Changing a nanobody against a Strongyloidea C-type lectin domain-containing protein

The target was a C-type lectin domain-containing protein from Strongyloidea, possibly just one domain of it: MTVYSTCLAFSVYFGTVANQENFADAEDECMRIGGHLPSISNAFENAAVQNAVQKLLGTNFGGKIIIGYSNLMNKGFTWSDGNPSKYTNWAPGEPVTAVGGVAWMDFLTGWWNTAAPLATSHFICALPSHRINC

The starting binder was a nanobody of 122 residues: QVQLQESGGGLVQAGGSLRLSCAASGTTSSILVMGWYRQAPGKEREFVATIERNGGTDYADSVKGRFTISRDNAKNTVYLQMNSLKPEDTAVYYCAVNLNVLVNGDGPDFYWGQGTQVTVSS

Modelled complex:
């Protein structure tokens, strides 16, 4: 188990390269340890998630991770942790509504794409933190 | 080891303007994102604005149309032009940067400044 803290974050990140799940199962795994799939409210937070992925999972896996943004409820995209932010970082041409209802991030570019709800990928969890330690 | 030096804060009348600057030093790495947070007394630190290396900008709703962020990549300096200031803009303003992870090695990838006080009197 490897943990990454950022000076920005109200979160501590956790992940392992061995874990690949679909969106719902990844969110359930994060909830079991007291967290959620990451939410992202601005470009600083997007970069924080990118950096956490690189530190926790390394650079040699397939380059995309699940983030907590989905349209599984068919009411528009929302964050699984309840974050009301409307910030997005979709790659050009995204979101592609015909493909799926969940968002993945390419950690190298920081851009998001849609994926099918049952497609599997790596993920990290954002756990609550009340400490800014910089 | 990155150091951030904010300047340009102070006391201003409502409706006035200030320009904040923040220079980043101590790194040869590209800075991916530069920007500002602010914290009023008794409140949580809140996002104000970001500018990415490619020039992309984003603003909190409370400052859109009044604040403009810009950066000088050659000087690793970010600026925040604050116009039409209101008493609710009173806060300590913190410069912040994210470094490029691929070139930063094992050091921190995100840095805060010490903050600069902005006070808007009515």

Residues are numbered sequentially along each chain, not by an antibody scheme. All structures and effects on binding were computed rather than measured, and may be mistaken.

The site centred on a helical stretch of the target, with nonpolar Ala43, Phe44 and Ala47 at one end and polar Asn51, Gln54 and Lys55 at the other. Target Tyr4, on a strand, and Cys7, Leu8 and Asn42, in loops, lay alongside. The nanobody met this surface with its three binding loops, CDR1 to CDR3, and part of its framework. Each variant was built on the best design so far, called the current lead, and compared with it.

The first variant combined p.Leu32Lys in CDR1 with p.Val101Pro in CDR3. Leu32 had no stable contact, while Val101 rested against target Asn51 and Gln54. For predicted binding, the pair was beneficial, and this became the current lead. Lys32 hydrogen-bonded to target Gln50, and Pro101 kept valine's partners. Either the new bond or a loop stiffened by proline may have helped.

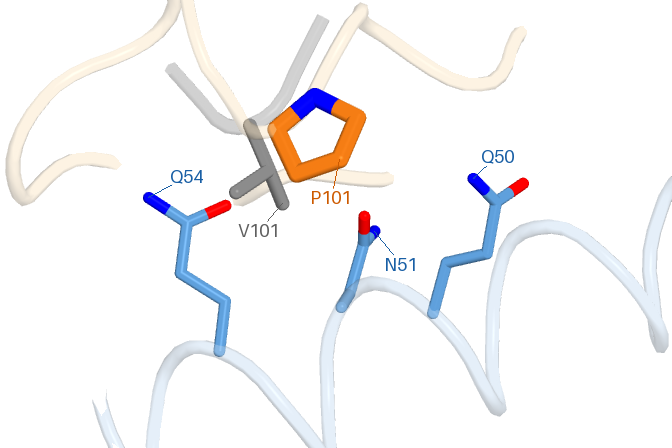
The p.Val101Pro change is shown with the old side chain in gray, the new one in orange, and target Gln50, Asn51 and Gln54 in blue. Here and below, any dashes link polar atoms that lie close in one sampled model; the text follows the consensus of the predictions, so the two can differ.

Next came p.Gly35Tyr and p.Pro101Thr. Gly35 in CDR1 grazed target Phe44, and Pro101 lay against target Asn51 and Gln54. The computed verdict was greatly reduced binding, and the lead stood. The variant could not be placed reliably on the target. Tyrosine may have needed more room than glycine left, but its effect could not be separated from the loss of proline.

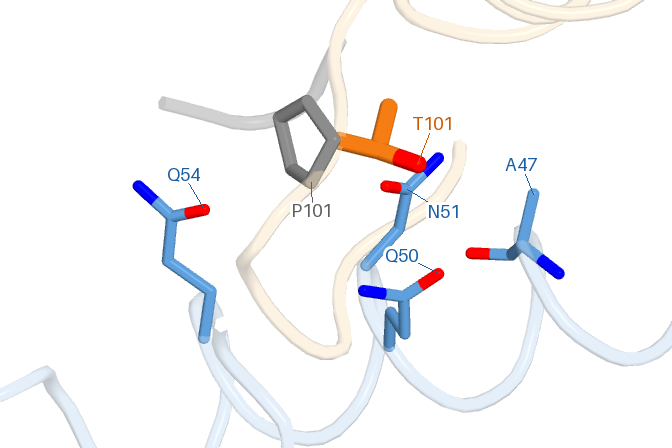
The p.Pro101Thr change is laid onto the earlier design's pose, near target Ala47, Gln50, Asn51 and Gln54.

Another variant paired p.Pro101Gly with p.Asp109Gly in CDR3. Pro101 touched target Asn51 and Gln54, while Asp109 hydrogen-bonded to target Tyr4 and Asn51. With these changes the modelled interaction was undermined, and neither was kept. Gly101 made backbone hydrogen bonds to proline's former partners, but Gly109 only brushed those of aspartate. Lost side-chain contacts and a floppier loop probably outweighed the new bonds.

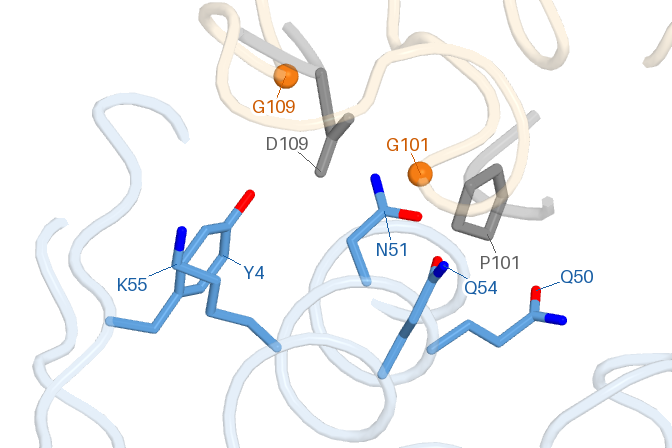
The changes p.Pro101Gly and p.Asp109Gly appear with target Tyr4, Gln50, Asn51, Gln54 and Lys55.

The changes p.Lys32Leu, p.Glu52Asp, p.Asn98Phe and p.Pro101Val came together. Lys32 bonded to target Gln50, Glu52 in CDR2 touched target Ala43, Asn98 in CDR3 met target Phe44 and Ala47, and Pro101 met target Asn51 and Gln54. Predicted recognition was poorer, so the lead remained. Leu32 reached target Ala47, Phe98 added target Ala48 and Asn51, and Val101 added target Lys55 and a backbone bond to Asn51. However, the shorter Asp52 lost contact, binder Phe47 left target Phe44, and binder Arg45 approached the like-charged target Arg131. These costs, with the loss of lysine's bond, may have outweighed the extra packing.

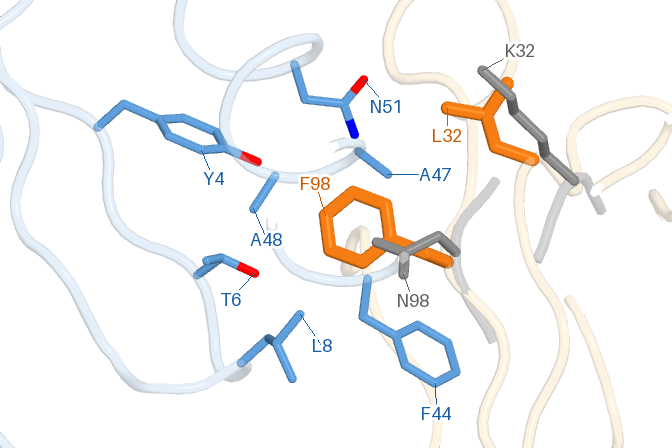
The changes p.Asn98Phe and p.Lys32Leu appear among target residues including Phe44, Ala47, Ala48 and Asn51.

The binder was then changed by p.Gly105Tyr, at a CDR3 glycine whose backbone hydrogen-bonded to target Lys55. What followed for predicted binding was no net effect, and glycine stayed. Tyr105 found no lasting partner, suggesting that the backbone bond mattered little.

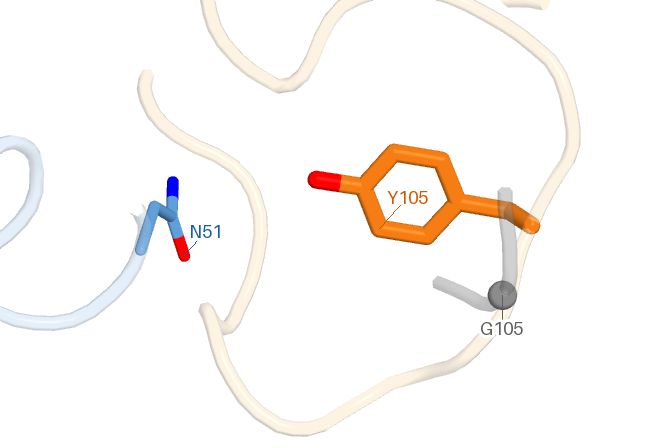
The p.Gly105Tyr change is drawn with target Asn51.

The next pair was p.Thr50Tyr and p.Pro101Ser. Thr50 in CDR2 sat against target Ala43 and Phe44, and Pro101 against target Asn51 and Gln54. Expected affinity stood far below that of the current lead, which was retained. No dependable binding arrangement emerged. A bulky ring may not have fitted threonine's space, although removing proline could also have contributed.

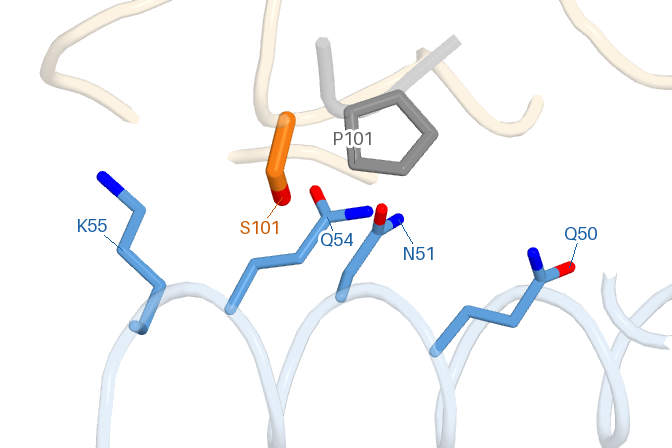
The p.Pro101Ser change is drawn with target Gln50, Asn51, Gln54 and Lys55.

One variant carried p.Gly35Ile, p.Ala96Gly, p.Asp109Tyr and p.Phe110Leu. Gly35 brushed target Phe44, Ala96 and Phe110 in CDR3 pressed on that same ring, Phe110 also met target Leu8, and Asp109 bonded to target Tyr4 and Asn51. For modelled binding, the set was very harmful and was dropped. Ile35 and Leu110 met target Phe44, Gly96 hardly did, and Tyr109 lay against target Asn51 and Lys55 without hydrogen bonds. The nanobody shifted, its framework gaining target Ala9 and Phe10 while its Tyr37 and Phe47 left target Phe44. Reshaping the surface around that ring plausibly disturbed the whole fit.

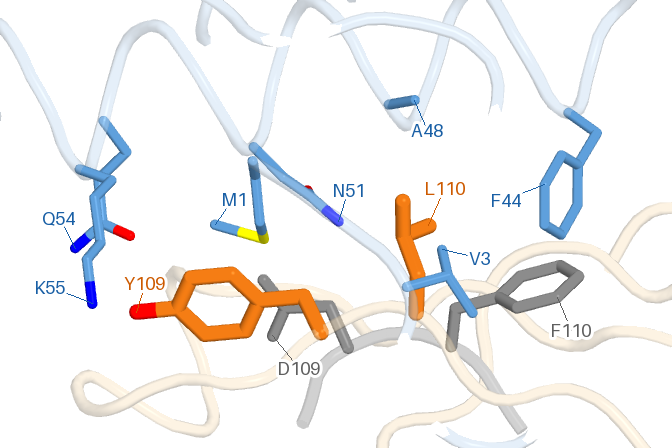
The changes p.Asp109Tyr and p.Phe110Leu appear among target residues including Phe44, Ala48, Asn51 and Lys55.

The single change p.Met34Ser altered a CDR1 residue that only skimmed target Phe44. The computed verdict was improved binding, making this the current lead. Ser34 touched the ring just as lightly, so the contacts did not explain the gain.

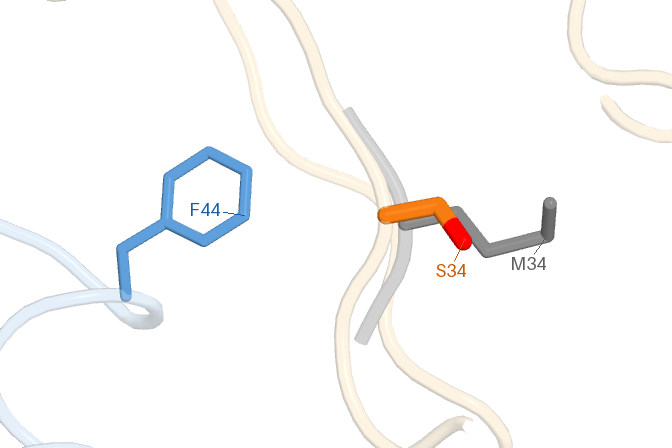
The p.Met34Ser change is shown beside target Phe44.

Then p.Asn98Leu replaced the asparagine lying on target Phe44 and Ala47. The predicted interaction was essentially undisturbed, and the change was not adopted. Leu98 met target Ala47 and Ala48, while binder Asp109 stopped packing against target Asn51. Leucine suited these nonpolar neighbours chemically, but apparently just traded some contacts for others.

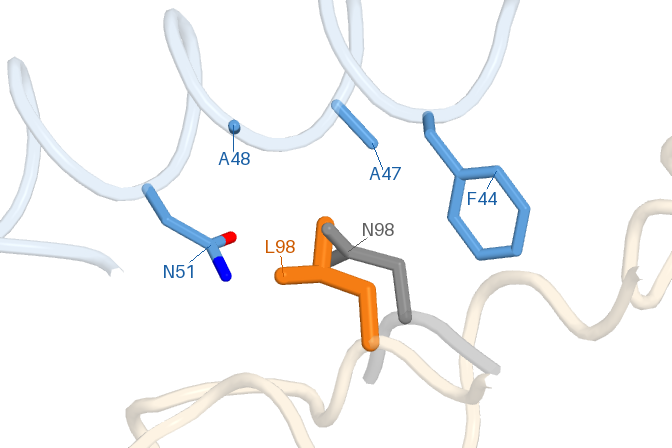
The p.Asn98Leu change is shown with target Phe44, Ala47, Ala48 and Asn51.

The following variant joined p.Thr50Ile to p.Asp109Met. Thr50 contacted target Ala43 and Phe44, while Asp109 bonded to target Tyr4 and leaned on target Asn51. Modelled recognition was far poorer, and the lead held. With no trustworthy placement, new contacts could not be read. Both changes exchanged a polar group for nonpolar bulk, and either could have been responsible.

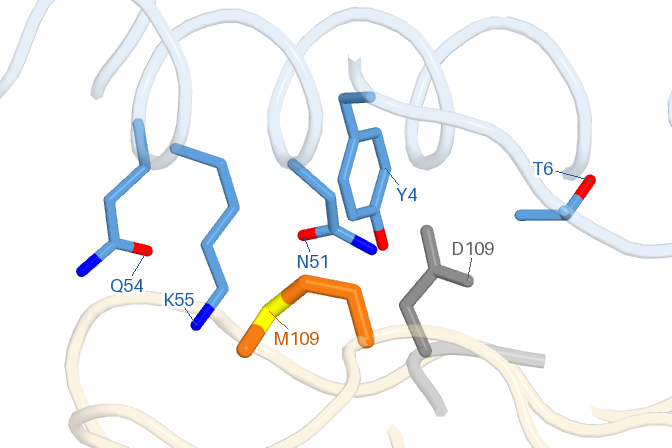
The p.Asp109Met change is shown with target Tyr4, Thr6, Asn51, Gln54 and Lys55.

The binder next received p.Ser34Phe and p.Asn98Ile. Ser34 grazed target Phe44, and Asn98 rested on target Phe44 and Ala47. No net effect on computed binding followed, and the lead was unchanged. Phe34 remained marginal, Ile98 added target Ala48, and binder Asp109 moved its packing from target Asn51 to Tyr4. Tolerance of phenylalanine here suggested that serine's earlier benefit was not simply a matter of small size.

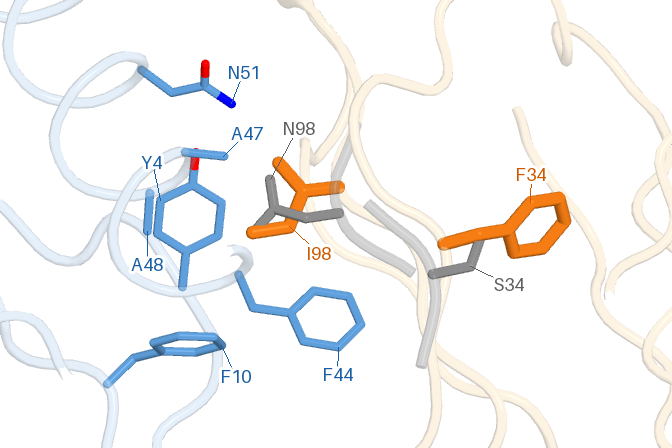
The changes p.Asn98Ile and p.Ser34Phe appear among target residues including Phe44, Ala47, Ala48 and Asn51.

In CDR3, p.Gly107Gln was tried with p.Asp109Ser. Gly107 scarcely reached target Lys55, while Asp109 bonded to target Tyr4 and touched target Asn51. Predicted affinity stood below that of the current lead, so both were discarded. Gln107 had no consistent contact, and Ser109 hydrogen-bonded to target Asn51 but no longer to Tyr4. Losing the carboxylate's bond to that tyrosine was a plausible cost.

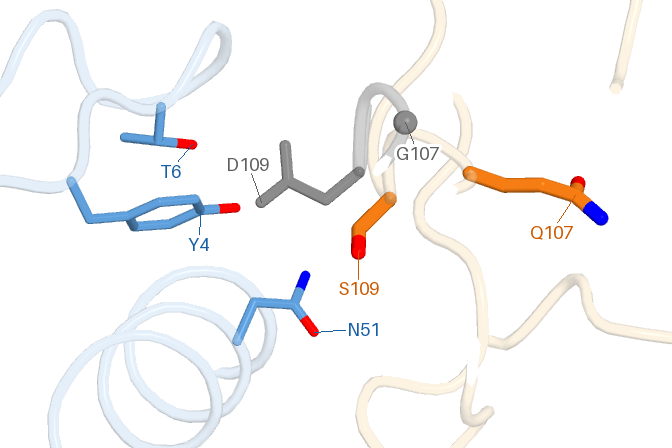
The changes p.Asp109Ser and p.Gly107Gln appear with target Tyr4, Thr6 and Asn51.

Another variant combined p.Glu52Leu, p.Asn98Leu, p.Leu102Val and p.Gly107Pro. Glu52 lay on target Ala43, Asn98 on target Phe44 and Ala47, and Leu102 on target Phe107 and Leu108, while Gly107 brushed target Lys55. For predicted binding, the combination was beneficial, and it became the current lead. Leu98 spanned target Phe44, Ala47, Ala48 and Asn51, whereas Leu52 and Pro107 made only glancing contact and Val102 none that lasted.

Elsewhere, binder Asp58 in CDR2 settled against target Asn42 and Ala43, hydrogen-bonding to the latter's backbone. Binder Val33 and Asp109 lost their packing on target Ala43 and Asn51, respectively. The gain may have come from this resettling, but no single change could be credited, and Leu98 alone had been neutral.

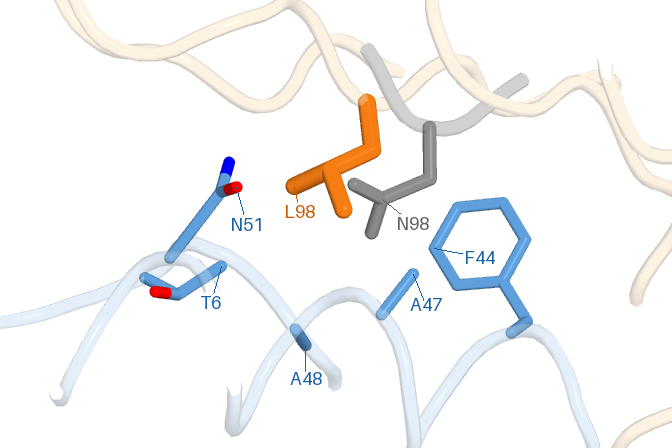
The p.Asn98Leu change is drawn with target Thr6, Phe44, Ala47, Ala48 and Asn51.

Next were p.Ser34Thr and p.Asp109Trp. Ser34 skimmed target Phe44, and Asp109 now hydrogen-bonded to target Tyr4 and Asn51. Owing to this pair, the modelled interaction was undermined, and the lead stayed. Thr34 was as peripheral as serine, Trp109 lay against target Tyr4 and Lys55, and binder Pro101 lost the contact it had with target Lys55. Aromatic packing seemed a poor substitute for aspartate's hydrogen bonds.

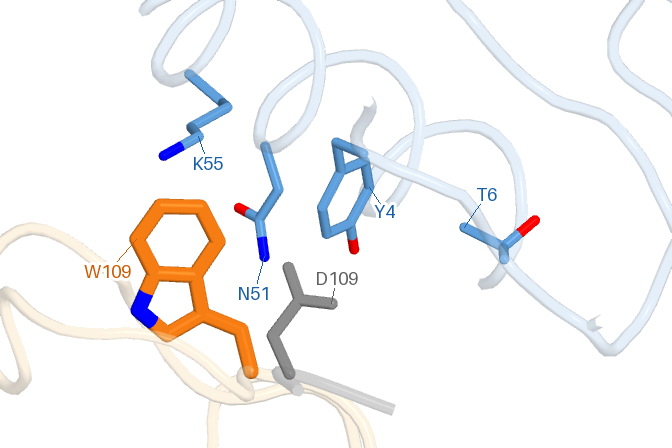
The p.Asp109Trp change is drawn with target Tyr4, Thr6, Asn51 and Lys55.

The changes p.Asp58Phe and p.Val97Tyr followed. Asp58 touched target Asn42, Ala43 and Tyr87 and bonded to the Ala43 backbone, while Val97 in CDR3 grazed target Phe44. The verdict was sharply reduced predicted binding, and neither was carried forward. No credible arrangement was found. Phenylalanine's side chain cannot make aspartate's hydrogen bond, and either new ring might have crowded its surroundings.

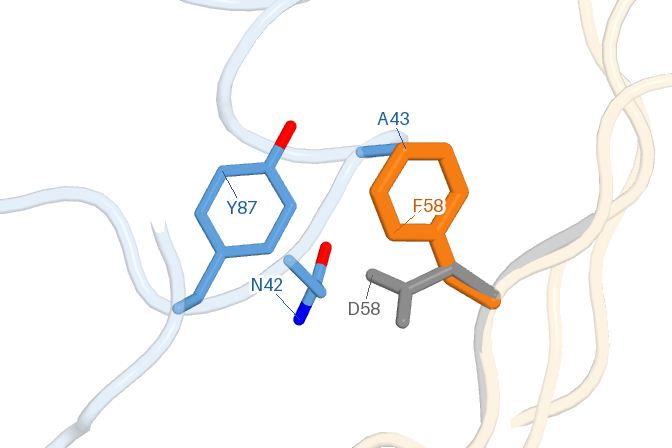
The p.Asp58Phe change is laid onto the earlier design's pose, near target Asn42, Ala43 and Tyr87.

On its own, p.Lys32His replaced a lysine that by now hydrogen-bonded to target Asn51. Computed recognition was much poorer, and lysine was kept. His32 had no stable partner. Binder Val33 gained target Ala47, but binder Asp58, Leu98 and Pro101 lost target Tyr87, Phe44 and Lys55, respectively. Lysine's long reach to the helix probably helped to seat the wider interface.

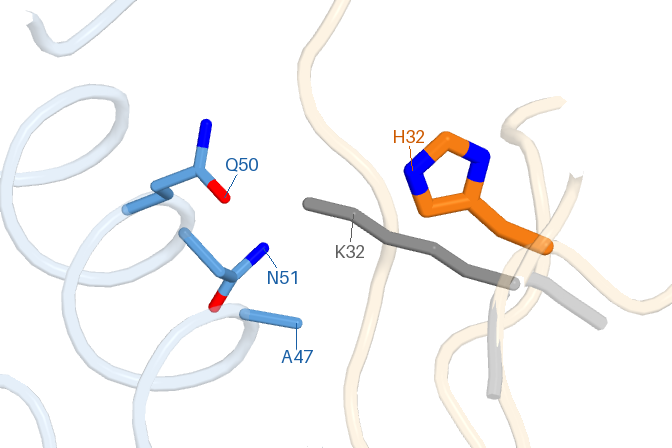
The p.Lys32His change is shown with target Ala47, Gln50 and Asn51.

The binder was also changed by p.Pro101Tyr, where proline lay against target Asn51, Gln54 and Lys55. What followed was impaired predicted binding, so proline remained. Tyr101 kept those partners and added a backbone bond to target Asn51. Binder Lys32 and Tyr37 gained packing on target Ala47 and Leu8, respectively, but binder Asp58 lost its packing on target Ala43. Proline's value may have lain in shaping the loop more than in its contacts.

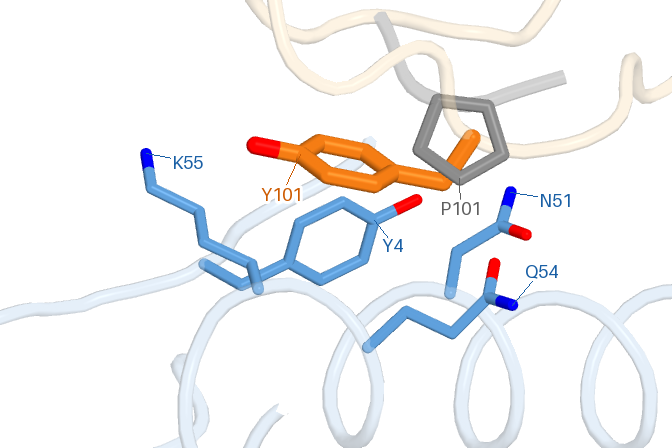
The p.Pro101Tyr change is shown with target Tyr4, Asn51, Gln54 and Lys55.

The change p.Asp109Glu lengthened the side chain that hydrogen-bonded to target Tyr4 and Asn51. Expected affinity stood below that of the current lead, and aspartate stayed. Glu109 bonded to and rested on target Tyr4 but lost Asn51, and binder Pro101 slipped off target Lys55. Since the charge was unchanged, side-chain length probably mattered.

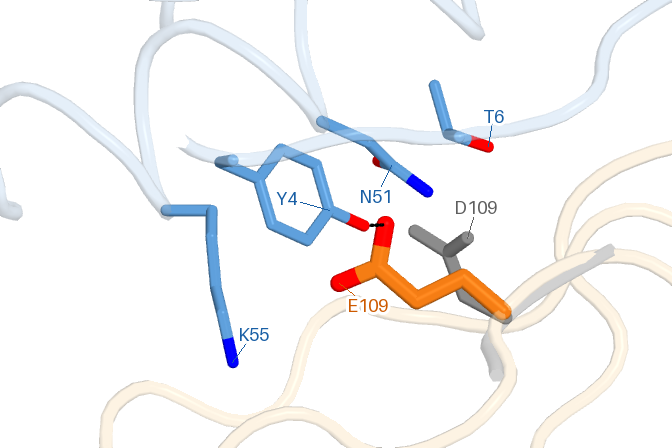
The p.Asp109Glu change is shown with target Tyr4, Thr6, Asn51 and Lys55.

The best design overall, predicted to bind far better than the start, carried p.Leu32Lys, p.Met34Ser, p.Glu52Leu, p.Asn98Leu, p.Val101Pro, p.Leu102Val and p.Gly107Pro: QVQLQESGGGLVQAGGSLRLSCAASGTTSSIKVSGWYRQAPGKEREFVATILRNGGTDYADSVKGRFTISRDNAKNTVYLQMNSLKPEDTAVYYCAVLLNPVVNGDPPDFYWGQGTQVTVSS

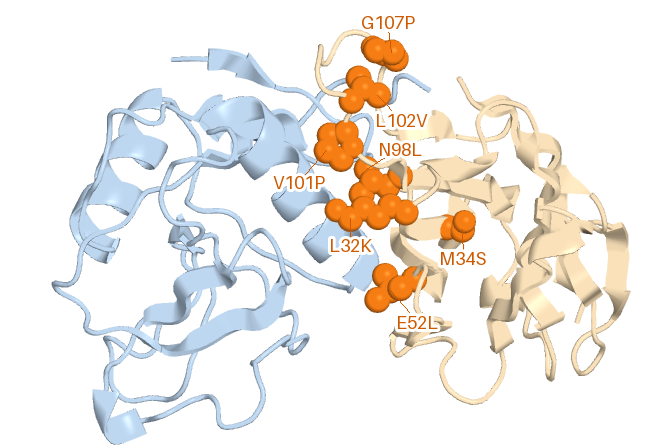
The whole final complex is shown with the target in pale blue, the binder in pale orange, and side chains that differ from the start as orange spheres.

Taken together, the predictions favored a close, largely nonpolar fit around target Phe44, supplied by binder Val33, Thr50, Ala96, Leu98 and Phe110. Around this core they favored precisely placed polar groups: a long Lys32 reaching target Asn51, a short acidic Asp109 bridging target Tyr4 and Asn51, and Asp58 at the backbone of target Ala43. A rigid Pro101 suited the polar end of the helix. Binder Phe47 rested on target Asn42, the backbone of binder Leu99 bonded to target Asn51, and binder Trp112 bonded to the backbone of target Cys7. Serine was preferred to methionine at binder position 34 for unexplained reasons, while position 98 accepted asparagine, leucine or isoleucine, and position 105 tolerated tyrosine.

The predictions disfavored every variant that replaced binder Lys32, Pro101 or Asp109, even with a similar residue. They also strongly disfavored larger side chains at binder positions 35, 50, 58 and 97, although those were tried only alongside other changes.